# Side-chain swaps in a nanobody against a bacterial glyoxalase-family protein

The target is a bacterial glyoxalase/bleomycin resistance protein/dioxygenase.

Target sequence: MKRFHIALAVANLDDSIADYSRRLGQPPSAIVPGKYAMWRTDLLNFSINETPAQAGQLRHVGFEDDSAAAYSSSVDVNGLEWELFSAAEQDARIVSTYGKAVRSTPL

Starting nanobody, numbered sequentially rather than by an antibody scheme: EVQLVESGGGVVQPGGSLRLSCVASRILVSDYAMAWYRQTPGNQRDWLATITIEGELYYADSVKGRFTVSRDNAKNTVYLQMNSLRPEDTALYYCRDEENEYWGQGTLVTVSS

The predicted pose of the binder on its target:
């Protein structure tokens, strides 16, 4: 098991990138301008999507695990979605979903 | 609200073929990466195939060479052509809008002798 994954809806991507980069102590590992950002810390895979109507909502959780063969998901007894993916699979899916992801410019 | 409606599931013998359809409303299938997943009872939904906005095709190893994803923008429809079907392909099949994370209701495929 490598990292716990949290996906959060946010109102404004740029404001959220600034706030969460400060809280997490690093810039995002991937950014899709106007749509998406993701951080990989030692223990956390934290992602945000700009969907203002749902700002503050937990979209899903899961595990980033290098032993995962492919992306999968399930819904728990409370209706929360849980994802399982490797870091490499997530990187590929960012590209296939949004086109090329870019790494943020260092401070 | 966005709706994705899958159809074309049914009962087929091993080695047979089926074509699944996913008709979208309130979005254009040309604007988003569209994907197919499947789920057996008590298990996770497993990714199978994606067609990107640019039309690039990606497949899970378990279906590569047997399944083909495509879309028809004029009909606002995504297809999954399934060939050389096996009993382990028995599942509920879903299409998904990958960016907006909308799921269809699923269509059941049963592969049995």
């Amino acid at each position: 098991m490598k990292r716990f994954h949290i996906a959060l809806a946010v109102a404004n991507l740029d404001d959220s990138i600034a706030d969460y980069s400060r809280r997490l102590g690093q810039p995002p590992s991937a950014i899709v301008p106007g749509k998406y950002a993701m951080w990989r810390t030692d223990l956390l895979n934290f992602s945000i999507n700009e969907t203002p109507a749902q700002a503050g909502q937990l979209r899903h959780v899961g595990f980033e695990d290098d032993s995962a063969a492919a992306y999968s998901s399930s819904v728990d007894v409370n209706g929360l979605e849980w994802e399982l993916f490797s870091a490499a699979e997530q990187d590929a899916r960012i590209v296939s979903t949004y086109g090329k992801a870019v790494r943020s410019t260092p401070l | 609200e966005v709706q994705l409606v899958e159809s074309g599931g049914g009962v087929v013998q091993p080695g047979g073929s089926l074509r699944l359809s996913c008709v979208a409303s309130r979005i254009l299938v040309s604007d988003y990466a569209m994907a197919w997943y499947r789920q057996t009872p008590g298990n996770q939904r497993d990714w199978l195939a994606t067609i990107t906005i640019e039309g690039e095709l990606y497949y899970a190893d378990s279906v590569k060479g047997r399944f083909t994803v495509s879309r028809d923008n004029a009909k606002n429809t995504v297809y999954l052509q399934m060939n050389s079907l096996r009993p382990e392909d028995t599942a509920l099949y879903y299409c998904r809008d990958e960016e907006n994370e909308y799921w269809g209701q699923g269509t059941l495929v049963t592969v049995s002798s």

All structures here are computed, and every effect on binding is a prediction that has not been tested by experiment.

## E54Y

The first candidate puts a tyrosine in place of E54, a residue in the nanobody's CDR2 loop with no steady target contact. Predicted affinity decreases sharply.

The new ring rests against target K100, and binder E101 packs against target R59. However, binder W47 loses its backbone hydrogen bond and packing with target Y71, and binder T52 leaves target S96. Accommodating the ring seems to shift the whole nanobody, so the starting design remains the running best.

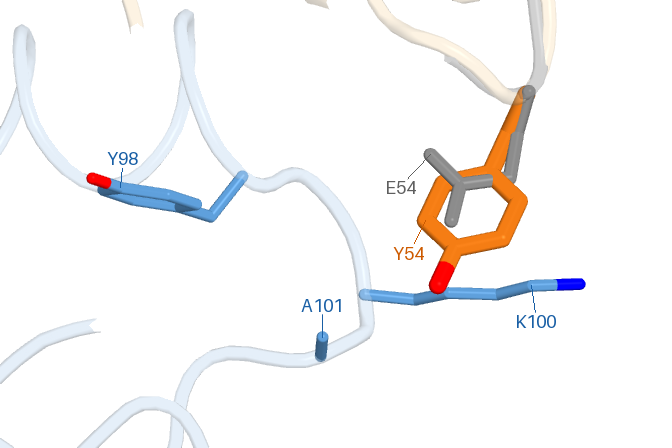
E54Y near target Y98, K100 and A101, with the old binder laid onto the new pose, the old side chain gray, the new one orange and target residues blue. Each close-up shows one of several predicted models, with close polar atoms joined by dashes; the text counts only contacts that most of the models share.

## E99N

In CDR3, E99 forms a salt bridge with target K35 and packs against both K35 and Y98. Swapping it for asparagine gives a predicted loss.

N99 hydrogen bonds to the backbone of target T97, while target E81 gains a salt bridge with binder R96 but also sits near the like-charged binder E101. The shorter, neutral side chain probably cannot make up for the lost pairing with the lysine.

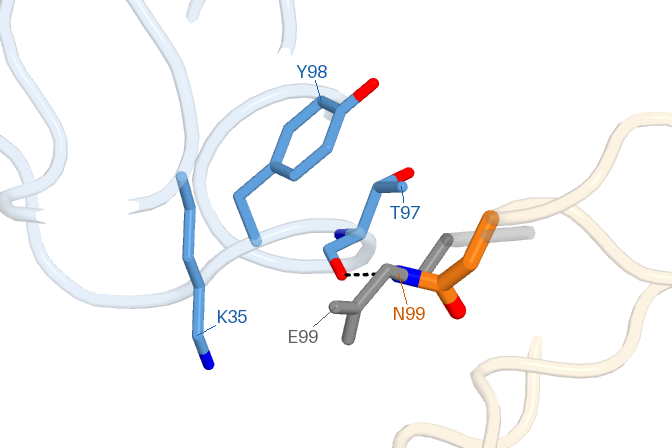
E99N with target K35, T97 and Y98.

## E98P

The neighboring CDR3 glutamate, E98, pairs with target R93 and leans on target T97. With proline here, predicted binding is much weaker.

No reliable bound arrangement emerges. Proline removes the charge and restricts the backbone, and either change could upset the loop.

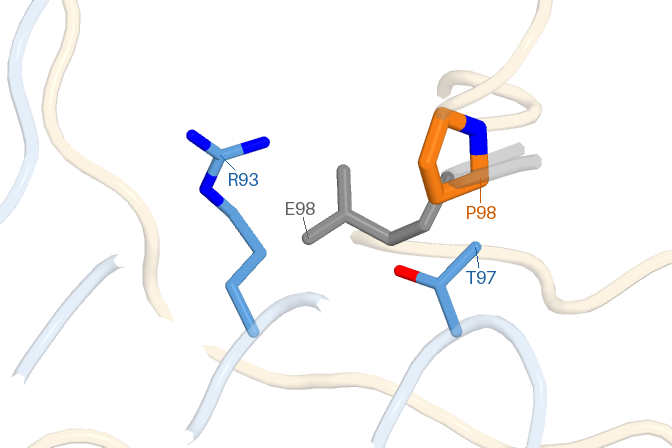
E98P with target R93 and T97.

## R96I

Binder R96, also in CDR3, sits close to target R93, putting positive charge beside positive charge. This candidate replaces it with isoleucine, and the result is a large predicted loss.

The complex can no longer be modeled with confidence. Removing an apparent repulsion is not enough, perhaps because the arginine supports the loop in a way that a branched hydrocarbon cannot.

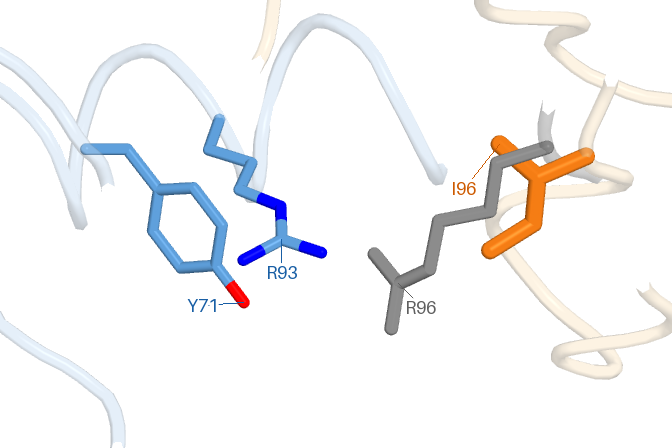
R96I with target Y71 and R93.

## T52S

T52 in CDR2 packs against S96 on a target helix. Serine keeps its hydroxyl and drops its methyl group. Predicted binding is improved, and T52S joins the running best.

S52 touches the same target serine, so the contacts alone do not explain the gain. A slimmer side chain may simply sit more comfortably against the helix.

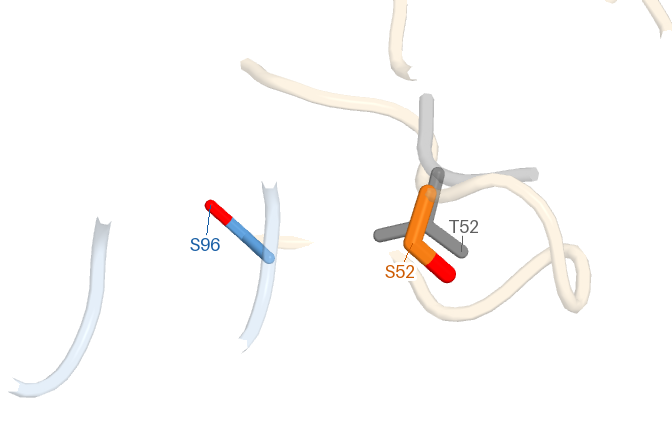
T52S with target S96.

## A33G

The methyl group of A33, in CDR1, rests on target T97. Trimming it to glycine greatly reduces predicted affinity.

G33 only grazes target S96 and T97. Farther away, binder Q44 stops packing against target S73 and S74, and binder R45 loses its hydrogen bond to S73. Lost packing and a more flexible backbone may together change how the nanobody sits.

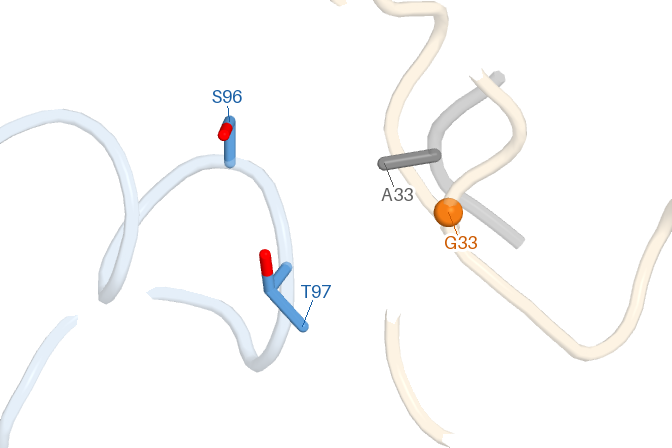
A33G with target S96 and T97.

## R96K

Lysine keeps the positive charge that binder R96 holds near target R93. This candidate is predicted to bind more weakly than the running best.

K96 has the same like-charged neighbor, leaving no obvious cause in the contacts. Since isoleucine also fares poorly, arginine's particular shape or hydrogen bonding may matter more than charge alone.

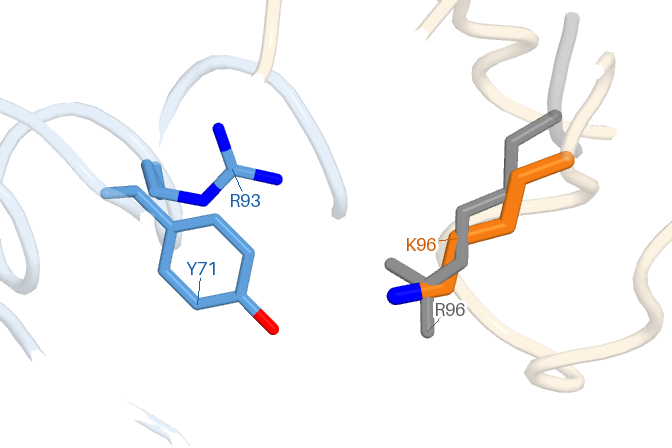
R96K with target Y71 and R93.

## E54D

In the running best, binder E54 just brushes target G99 and K100. Shortening it to aspartate leaves predicted binding essentially unchanged.

D54 makes the same glancing contact. This edge of the interface appears to accept either acid, although it handles tyrosine badly. The running best keeps E54.

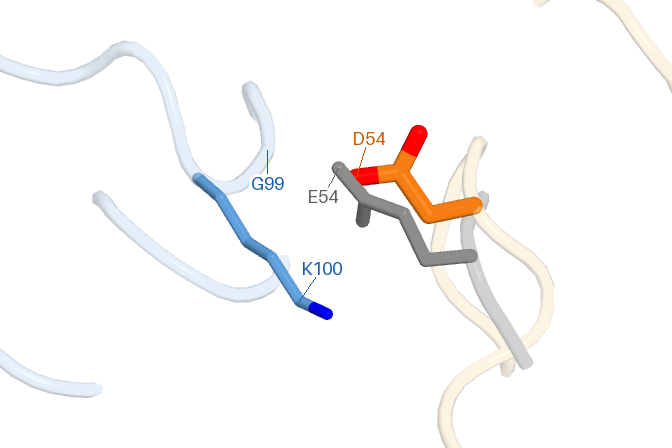
E54D with target G99 and K100.

## E99Q

Glutamine has nearly the shape of binder E99, which packs against target K35 and Y98 and makes a salt bridge to the lysine. Predicted affinity falls steeply with this swap.

Q99 still touches target Y98 and gains a backbone hydrogen bond with target N49, but K35 is released. Binder E101 and Y102 pick up contacts with target R59 and Q54, respectively, while binder R45 loses its bond to target S73. With both amides faring poorly, the negative charge looks important.

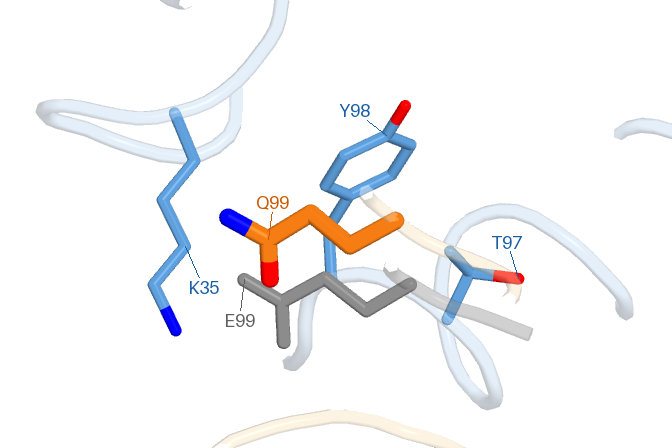
E99Q with target K35, T97 and Y98.

## E98L

Here leucine replaces binder E98, the residue that pairs with target R93 and packs on T97. Predicted binding is greatly reduced.

L98 retains the packing but cannot form the salt bridge, and binder Q44 and R45 lose contacts with the target strand at S73 and S74. As with proline, a nonpolar residue seems a poor fit beside the target's arginine.

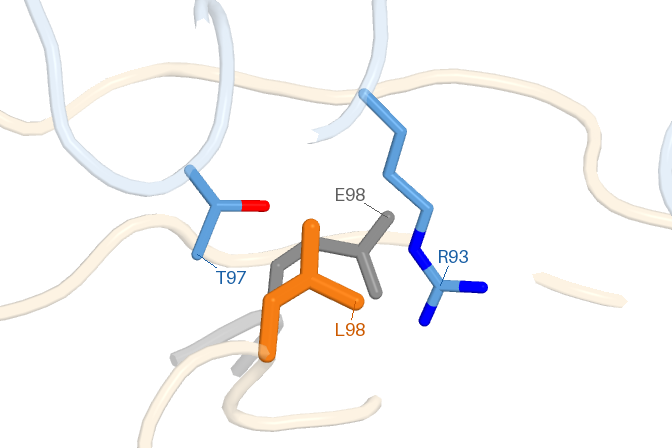
E98L with target R93 and T97.

## T50A

T50, in CDR2, makes only faint contact with target S96. Changing it to alanine brings a predicted gain, so the running best now carries T50A and T52S.

A50 has no steady target contact, but the surroundings of target R93 change. That arginine now packs against binder W47, moves away from the like-charged binder R96, and loses its hydrogen bond to binder Y37 and salt bridge to binder E98. The smaller residue may give it room to settle, though this mixed exchange does not clearly explain the gain.

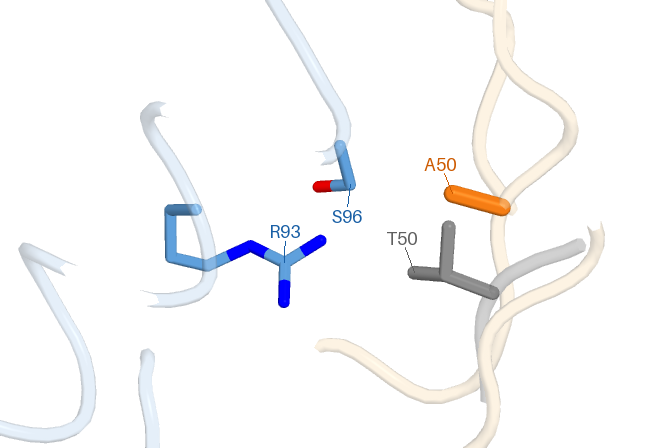
T50A with target R93 and S96.

## E54Y with A50 and S52

Tyrosine is tried again at binder E54, which has no consistent target contact in the updated running best. Predicted binding is far weaker.

This time the ring packs against target G99. Target R93 returns to binder Y37, R96 and E98, while binder Q44 and R45 lose contacts at target S73 and S74. In both backgrounds, the tyrosine's new contact comes with losses in the framework, which suggests that its bulk displaces the binder.

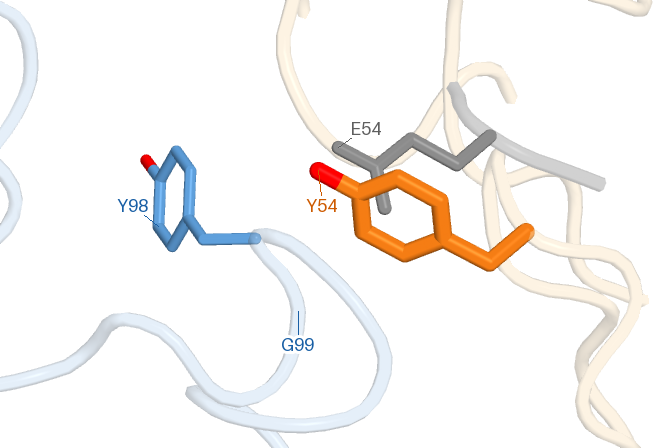
E54Y with target Y98 and G99.

## Y58R

Y58 in CDR2 lies against target S96. With arginine in its place, the nanobody is predicted to bind more tightly, and Y58R is added to the running best.

R58 forms a salt bridge with target E89 and packs against target A92. Binder S52 now packs on target S96, binder I53 makes a backbone-to-backbone hydrogen bond with that serine, and binder Y37 regains its bond to target R93. In exchange, binder A33 leaves target T97 and binder Q44 leaves target S73 and S74. The long, positive side chain probably helps by reaching the helix's acid and seating CDR2 more closely.

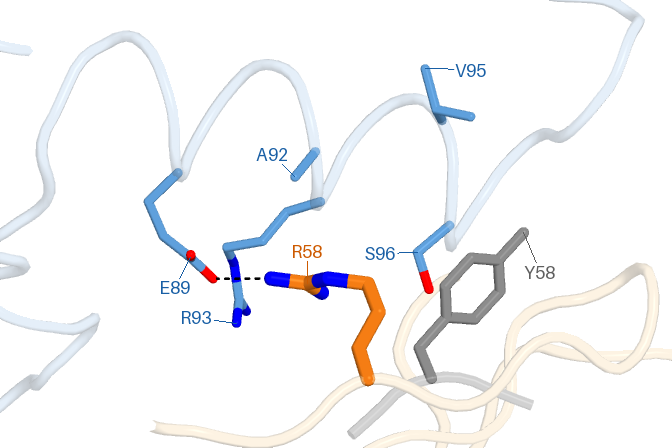
Y58R with target E89, A92, R93, V95 and S96.

## I53N

Besides its backbone bond to target S96, binder I53 in CDR2 packs against target T97 and Y98. Swapping it for asparagine decreases predicted affinity.

N53 holds no steady contact. Binder Q44 touches target S73 again and binder R45 pairs with target E81, but these do not compensate. Isoleucine's nonpolar packing likely keeps the backbone in position to bond.

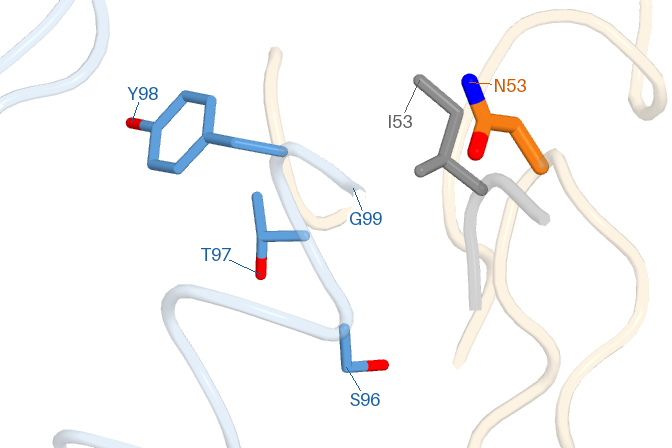
I53N with target S96, T97, Y98 and G99.

## I53S

This candidate puts the smaller serine at binder I53, where the isoleucine meets target S96, T97 and Y98. Predicted binding is reduced.

S53 also loses both the packing and the backbone bond. The two polar replacements suggest that even a backbone hydrogen bond can depend on the side chain beside it.

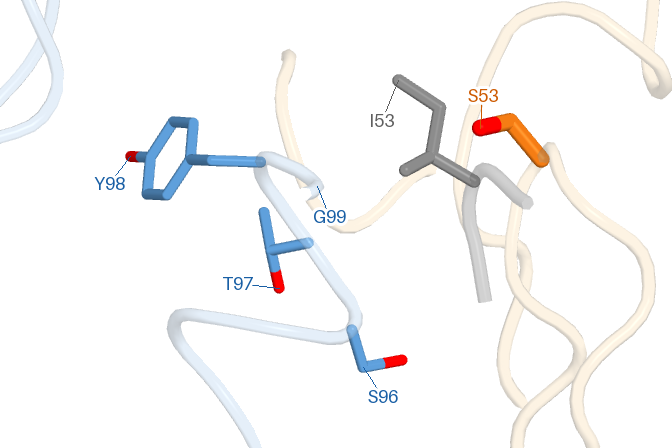
I53S with target S96, T97, Y98 and G99.

## E99W

Binder E99 now packs against target K35, T97 and Y98, still with its salt bridge to K35. Replacing it with tryptophan produces a large predicted loss.

W99 packs on K35 and Y98 without the charge pairing, and binder I53 loses its hold on the helix. New contacts from binder N43, E98 and E101 to target V75, T97 and H60, respectively, are not enough. Like the amides, tryptophan lacks the charge this site seems to need, and its bulk may also dislodge CDR2.

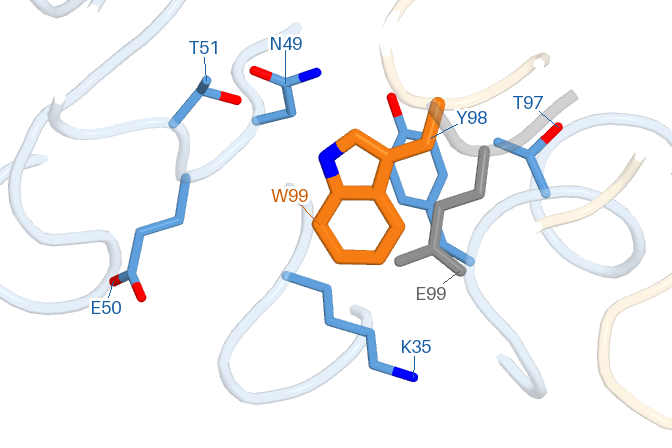
E99W with target K35, N49, E50, T51, T97 and Y98.

## S52G

Binder S52 rests against target S96, and glycine removes its side chain entirely. Predicted affinity stays about the same.

G52 hardly reaches the target serine, suggesting that the hydroxyl contributes little and that small size is what counts. The running best retains S52.

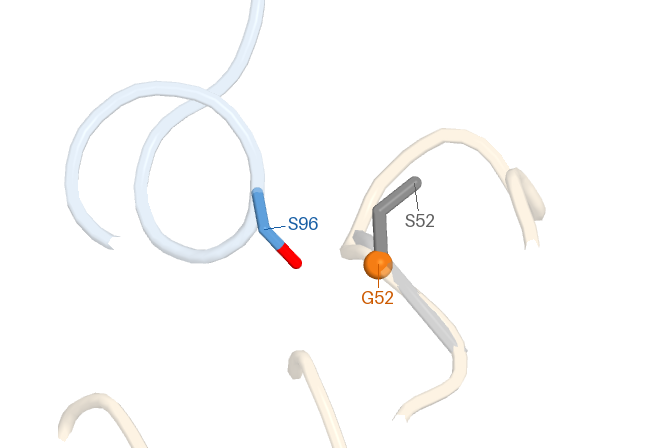
S52G with target S96.

## S52F

Phenylalanine brings a large ring to the spot where binder S52 meets target S96. This candidate is predicted to bind much more weakly.

No dependable docked structure is found. With serine and glycine about equal and threonine behind serine, the simplest reading is that there is too little room for the ring.

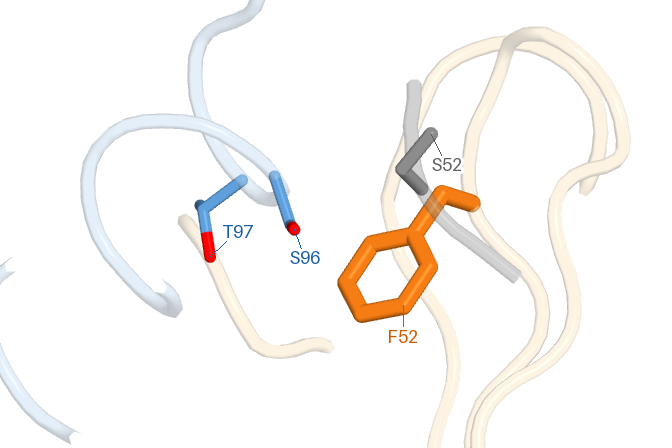
S52F with target S96 and T97.

## R96E

Glutamate reverses the charge of binder R96, which again lies near target R93 in the running best. Predicted binding is weaker.

E96 does form a salt bridge with R93, but binder E98 loses its own and instead hydrogen bonds to target S96 and T97, packing against the latter. The new acid seems merely to take over an existing partner, while giving up whatever support arginine provides. The swap is not kept.

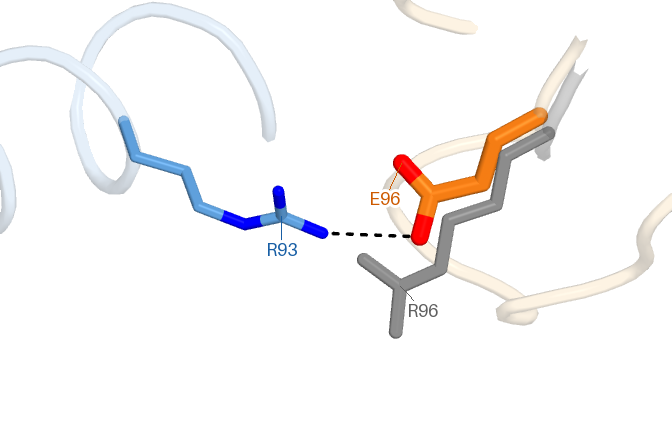
R96E with target R93.

## The final design

The best design overall carries T50A, T52S and Y58R. Its predicted binding is much stronger than that of the starting nanobody, and its interface is modeled with confidence.

Final sequence: EVQLVESGGGVVQPGGSLRLSCVASRILVSDYAMAWYRQTPGNQRDWLAAISIEGELRYADSVKGRFTVSRDNAKNTVYLQMNSLRPEDTALYYCRDEENEYWGQGTLVTVSS

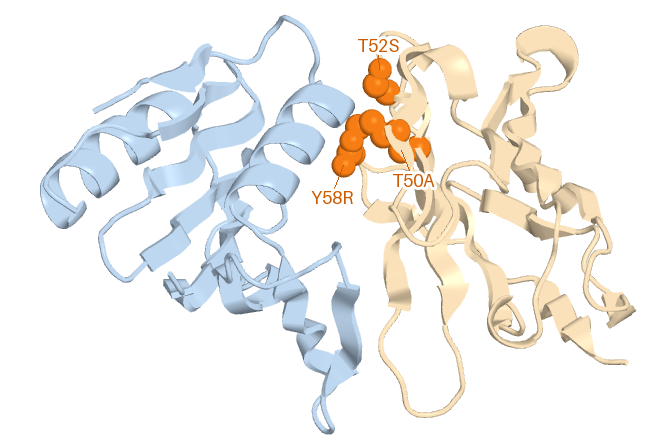
The final complex, with the target pale blue, the binder pale orange and the side chains that differ from the start shown as orange spheres.

## What this target wants from a binder

Along the target helix from E89 to Y98, the predictions favor a close-fitting CDR2. That means small residues at binder positions 50 and 52, a nonpolar isoleucine at 53 against target T97 and Y98, and an arginine at 58 to reach target E89.

In CDR3, they favor acids facing the target's basic residues: binder E99 with target K35, and binder E98 with target R93, although the latter bridge is not present in every improved design. Binder E101 pairs with target R59, but is never itself varied. Arginine is preferred at binder position 96 over isoleucine, lysine and glutamate, despite the nearby positive charge.

The framework carries the rest of the modeled interface. Binder R45 and W47 make backbone hydrogen bonds with target S73 and Y71, binder Y37 and W47 pack against Y71, and binder Q44 bonds to target S72. These positions are not varied either, but several large predicted losses coincide with disturbing their contacts.

The predictions argue against bulky rings at binder positions 52 and 54, glycine at 33, small polar residues at 53, and neutral replacements at 98 or 99. A new contact tends to be favored only when the rest of the nanobody stays well seated.